The starting design was a 75-residue, three-helix minibinder modelled against a bacterial histidinol-phosphate transaminase. All structures and binding effects described here were computed, and none was measured.

Target sequence: MRLPYHLSRITQVSATAALRHSGVLLAQVASLREERDALVEWLRGRGFEVAPSDANFVLFGRFPDRHAVWQGLLDRGVLIRETGPEGWLRVSVGTPEETAAFRDALDDVLGTPRG

Starting design: QSFSSSERARILRRLRKTLRAFQDLMGDYEEYPEEDLEEWRKKGGPRVALGDHELYQQLRRNYEALEALYEALAQ

Folding the sequences together gives this model.
Amino acid sequence: MRLPYHLSRITQVSATAALRHSGVLLAQVASLREERDALVEWLRGRGFEVAPSDANFVLFGRFPDRHAVWQGLLDRGVLIRETGPEGWLRVSVGTPEETAAFRDALDDVLGTPRG
Amino acid sequence: QSFSSSERARILRRLRKTLRAFQDLMGDYEEYPEEDLEEWRKKGGPRVALGDHELYQQLRRNYEALEALYEALAQ
Repeated sequence: MRLPYHLSRITQVSATAALRHSGVLLAQVASLREERDALVEWLRGRGFEVAPSDANFVLFGRFPDRHAVWQGLLDRGVLIRETGPEGWLRVSVGTPEETAAFRDALDDVLGTPRG
Repeated sequence: QSFSSSERARILRRLRKTLRAFQDLMGDYEEYPEEDLEEWRKKGGPRVALGDHELYQQLRRNYEALEALYEALAQ
């Protein structure tokens, strides 16, 4: 049980700090959502099937040998997940830099030219 | 020192919006297998583990802190 005094210790100063912190956190969440949506579009543009998601990950496929793709990414320093239906890979959304590294590595693994 | 009724309402709306956005985006975190992490650490290149545990734990802690502030202000 939290004491009422602890609840009342949140003052105008604490509430102002909370609003500032909330704004930063909300911007981070919005950025991750934007990166997710952009990644979905990028994957679909390359002909992948992409499962709908409101969460912080994307399922995409299909791969005759998903493990070979996963291993190729890992060999290039990019770790994603093999969780999901047979032939599908799961990529969690990260920072713009992390997502760009994933895209570059996937192109390399699949032999897509980088103009 | 007290908040006006309108200031309190504004703060609570913003905090609830942030809490809901976090809930909508964040699902259960799934840890990478340790053997995958060990192999990954040996590789060159960008060394990116997408959706790593530390990022999500940090976001979870921030969410819990905001939830506590929301509850305190709603009293």

The binder's first and third helices lay against the target's helical stretch from T11 to L32. Its second helix and the flanking loops covered target residues W70 to R81, with binder V48 and L50 making backbone hydrogen bonds there. Each candidate carried one binder mutation and was compared with the template, the best design at that point.

The first candidate was L25R. Binder L25, in the first helix, had packed against target V29, L32 and N56 and shared a backbone hydrogen bond with N56. The mutation was predicted to impair binding. Arginine kept only the V29 contact, suggesting that a long, charged side chain fitted this largely nonpolar patch less well.

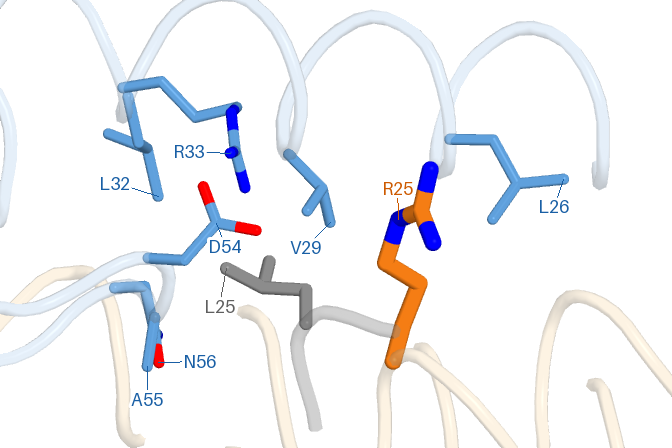
L25R near target V29, L32 and N56, with the old side chain in gray, the new one in orange and target residues in blue. Throughout, dashed lines are the polar contacts of just the one model drawn; a bond that most other predictions lack is treated as absent in the text.

N62R replaced a third-helix asparagine that rested on target H21 and L25. Predicted binding improved, and this candidate became the template. The arginine lay along target V24 and L25 and hydrogen-bonded to Q28. Its length probably let it cover nonpolar surface while its tip reached a polar partner.

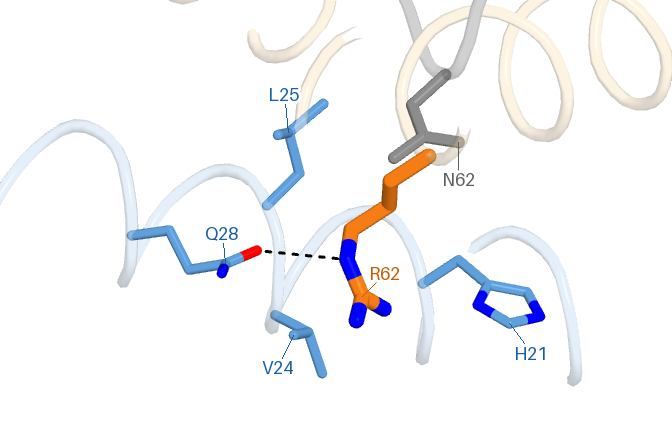
N62R with target H21, V24, L25 and Q28.

E30A shortened a loop glutamate that, in this template, touched the target only through a backbone hydrogen bond to R81. Binding was predicted to be essentially unchanged, and the template was retained. Alanine made the same bond, which needs no particular side chain.

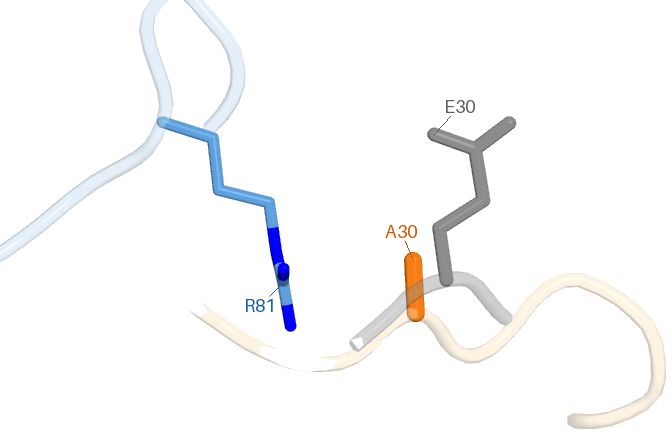
E30A beside target R81.

Near the binder's N terminus, F3L exchanged a phenylalanine that contacted target T11, Q12 and A15. This was predicted to improve binding and was carried forward alongside N62R. Leucine touched only Q12, so the contacts offered no clear explanation for the gain.

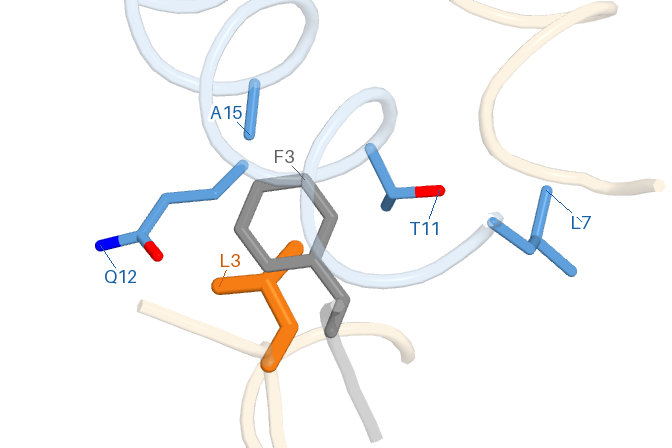
F3L with target L7, T11, Q12 and A15.

V48L enlarged a loop valine that packed against target E98 and made backbone hydrogen bonds with G77 and L79. The prediction showed no appreciable change, and the mutation was not kept. Leucine rested on G77 without the earlier bonds, which suggested some latitude in how this part of the loop could sit.

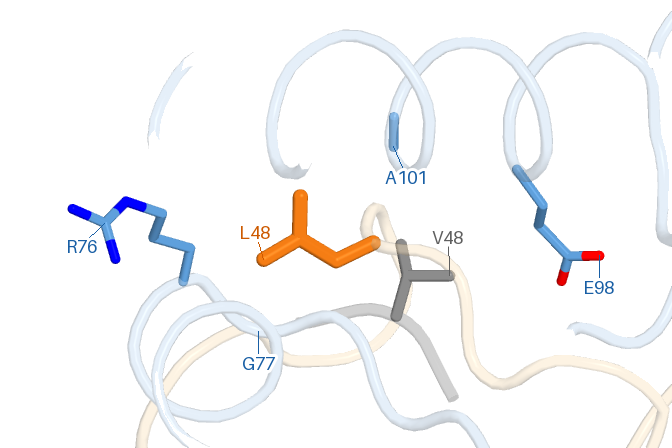
V48L among target R76, G77, E98 and A101.

In the second helix, W40F replaced a tryptophan that lay on target L74, G77 and L79 and hydrogen-bonded to the G77 backbone. Predicted binding stayed about level, so tryptophan remained. Phenylalanine preserved the packing but could not donate the hydrogen bond, implying that coverage by an aromatic ring mattered more.

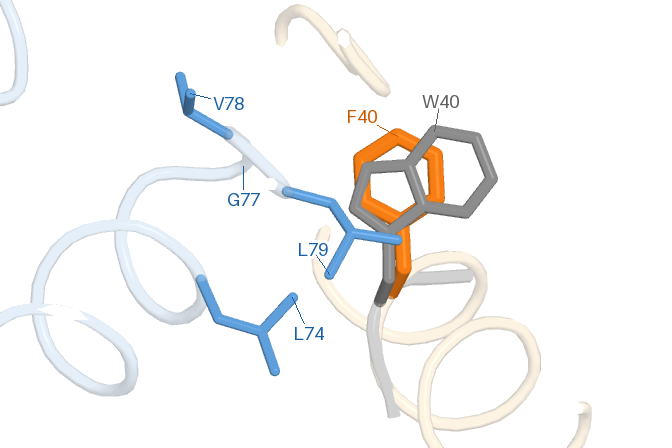
W40F against target L74, G77, V78 and L79.

V48E put an acid in place of the valine that contacted target G77, L79 and E98. It was predicted to impair binding severely. The glutamate merely grazed target A101. Because leucine had also given up the backbone bonds without penalty, the likelier cause was a negative charge placed near target E98.

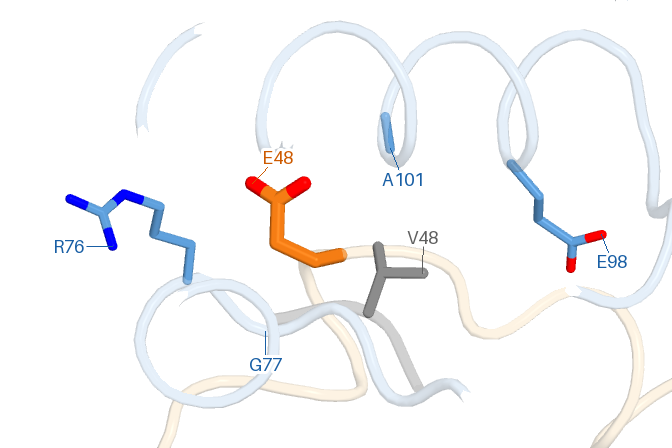
V48E with target R76, G77, E98 and A101.

L59M altered a third-helix leucine whose only contact was target Q28. The mutation was predicted to improve binding and joined the template. Methionine reached target L25, V29 and L32 as well as Q28, its flexible, unbranched chain apparently fitting along the nonpolar face of the helix. Binder R62 also switched its hydrogen bond from target Q28 to H21.

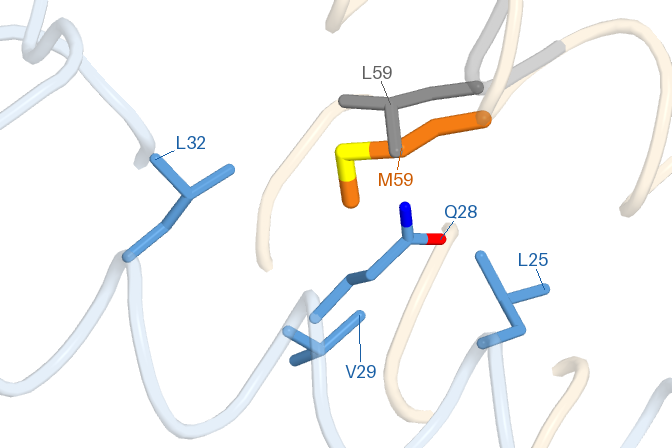
L59M facing target L25, Q28, V29 and L32.

M26F introduced a ring in the first helix, where methionine had touched target N56. The predicted effect on binding was negligible, and the template stood. Phenylalanine added a contact with target L32, but binder Y56 lost its interactions with target N56 and V93, so gain and loss may have cancelled.

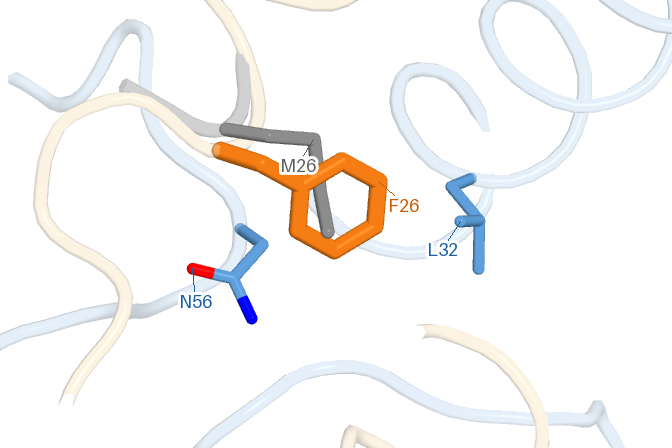
M26F near target L32 and N56.

L3F restored the original residue at a position where leucine now touched target T11. Binding was predicted to stay about the same, and leucine was kept. The phenylalanine found no stable contact with the target. This result cast doubt on the earlier advantage of leucine, which may have depended on the surrounding design.

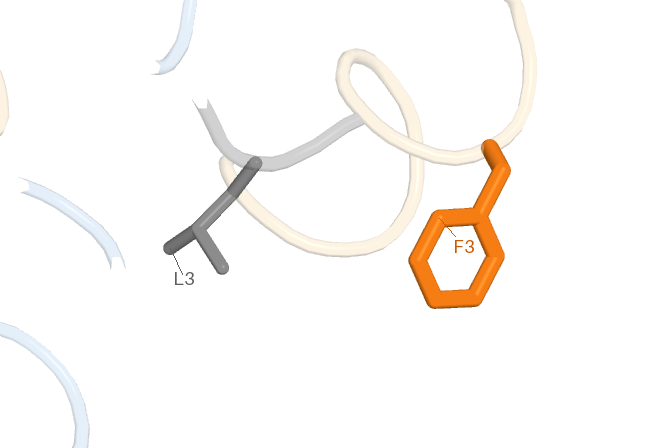
L3F, with the old binder laid onto the new pose and no target residue close enough to be drawn.

T18D changed a first-helix threonine that hydrogen-bonded to target S22 and packed against S22, L25 and L26. A large impairment of binding was predicted. Aspartate retained the hydrogen bond but packed only on L26. Holding a charged group beside the target's leucines, partly shielded from water, was probably costly.

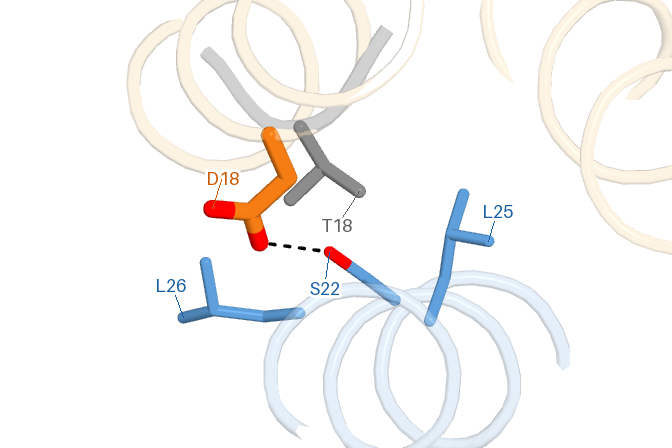
T18D with target S22, L25 and L26.

Y32F removed the hydroxyl from a loop tyrosine that lay across target L79, I80 and R81 and hydrogen-bonded to the L79 backbone. Predicted binding was comparable to that of the template, which was retained. The ring kept its packing, and binder E30 gained a salt bridge with target R81. The hydroxyl thus appeared dispensable, although the new bridge may have compensated for it.

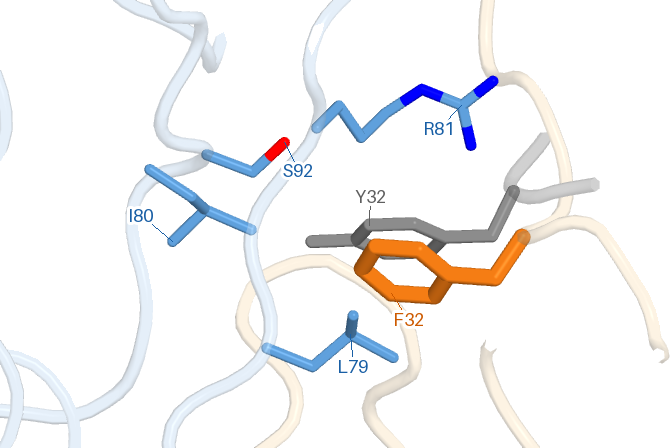
Y32F with target L79, I80, R81 and S92.

M59F substituted the methionine spanning target L25, Q28, V29 and L32. This candidate was predicted to impair binding sharply. Phenylalanine touched only Q28, and binder L50 and Y56 lost contacts with target V91 and N56, respectively. Leucine had also reached only Q28, so the rigid, bulky ring may have done additional harm by disturbing neighbouring packing.

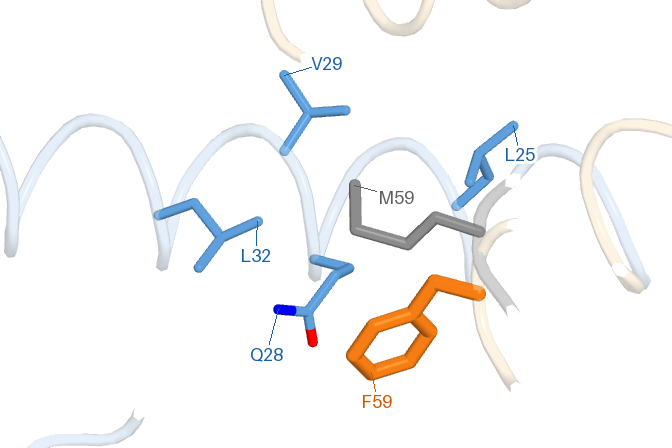
M59F beside target L25, Q28, V29 and L32.

V48A trimmed the loop valine next to target G77, L79 and E98. It left predicted binding much as it was and was not adopted. Like leucine, alanine rested on G77 without the backbone bonds. Tolerance of both a smaller and a larger nonpolar residue supported charge as the reason for the glutamate result.

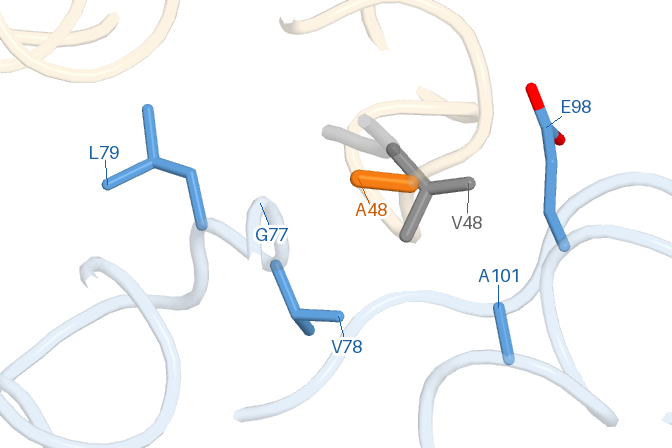
V48A with target G77, V78, L79, E98 and A101.

T18S removed a methyl group from the threonine that bonded to target S22 and contacted L25 and L26. No meaningful change in binding was predicted, and threonine stayed. Serine kept the hydrogen bond and the packing on S22 and L26, while binder L66 picked up target L25. A small, neutral hydroxyl side chain seemed sufficient, whereas the charged aspartate had not been.

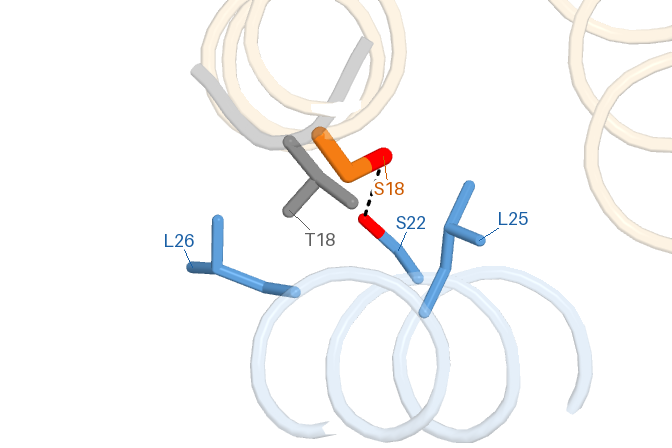
T18S with target S22, L25 and L26.

L50E replaced a loop leucine nestled among target I80, V91, S92, E98 and F102, whose backbone hydrogen-bonded to L79. Binding was predicted to be greatly impaired. The glutamate only brushed target E98 and the binder shifted, losing even the distant bond between binder T18 and target S22. A mostly hydrophobic pocket bordered by an acid was probably unable to accept a carboxylate.

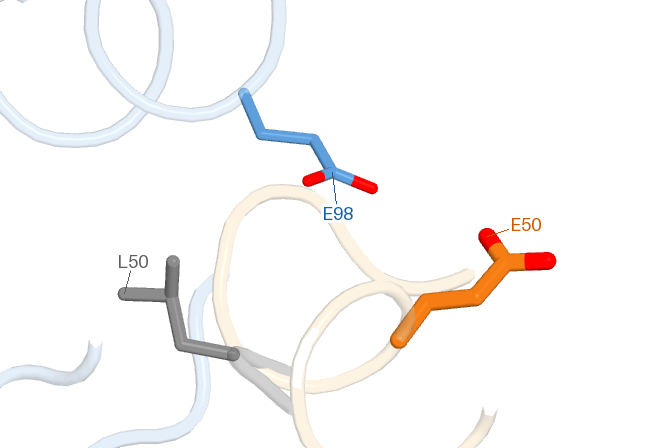
L50E near target E98, with the old binder laid onto the new pose.

A21M lengthened a first-helix alanine that made only faint contact with target L26, V29 and R33. The mutation was predicted to impair binding substantially. Methionine packed on L26, but the binder moved, breaking the bond from its T18 to target S22 and its contacts from I11 to L19 and from L15 to A18. The alanine had probably allowed the helices to approach more closely than a larger residue could.

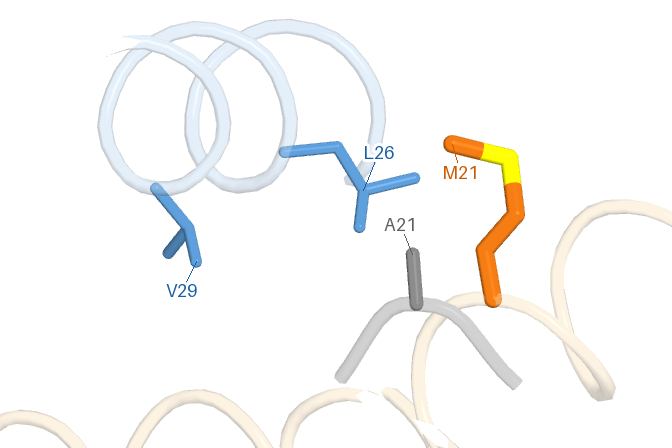
A21M next to target L26 and V29.

The best design overall combined N62R, F3L and L59M. It was predicted to bind far better than the starting design, with a confidently modelled interface.

Final design: QSLSSSERARILRRLRKTLRAFQDLMGDYEEYPEEDLEEWRKKGGPRVALGDHELYQQMRRRYEALEALYEALAQ

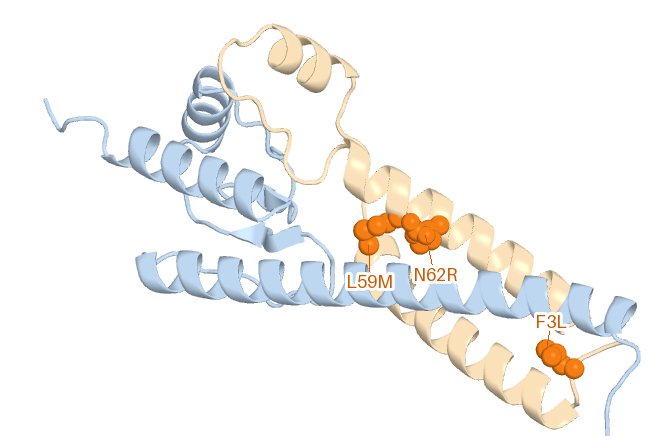
The final complex, with the target in pale blue, the binder in pale orange and the side chains that differ from the start as orange spheres.

Taken together, the predictions favored nonpolar packing in two regions of the target. One was the pocket formed by target I80, V91, S92, E98 and F102, where binder position 50 called for a hydrophobic residue such as leucine. The other was the helical face around target L25, V29 and L32, which suited leucine at binder position 25 and flexible methionine at 59. Along that same helix, the predictions favored a long arginine at binder position 62, a small neutral hydroxyl at 18 to pair with target S22, and alanine at 21.

Binder positions 32 and 40 covered the surface around target L79 with aromatic rings, and either could lose its side-chain hydrogen bond at little predicted cost. Binder position 48 accepted alanine, valine or leucine, positions 26 and 30 tolerated the substitutions tried, and the preference for leucine at 3 remained uncertain. The changes to avoid, according to the predictions, were acids at binder positions 48 and 50 near target E98, charge against nonpolar surface at 18 and 25, a rigid ring at 59 and added bulk at 21.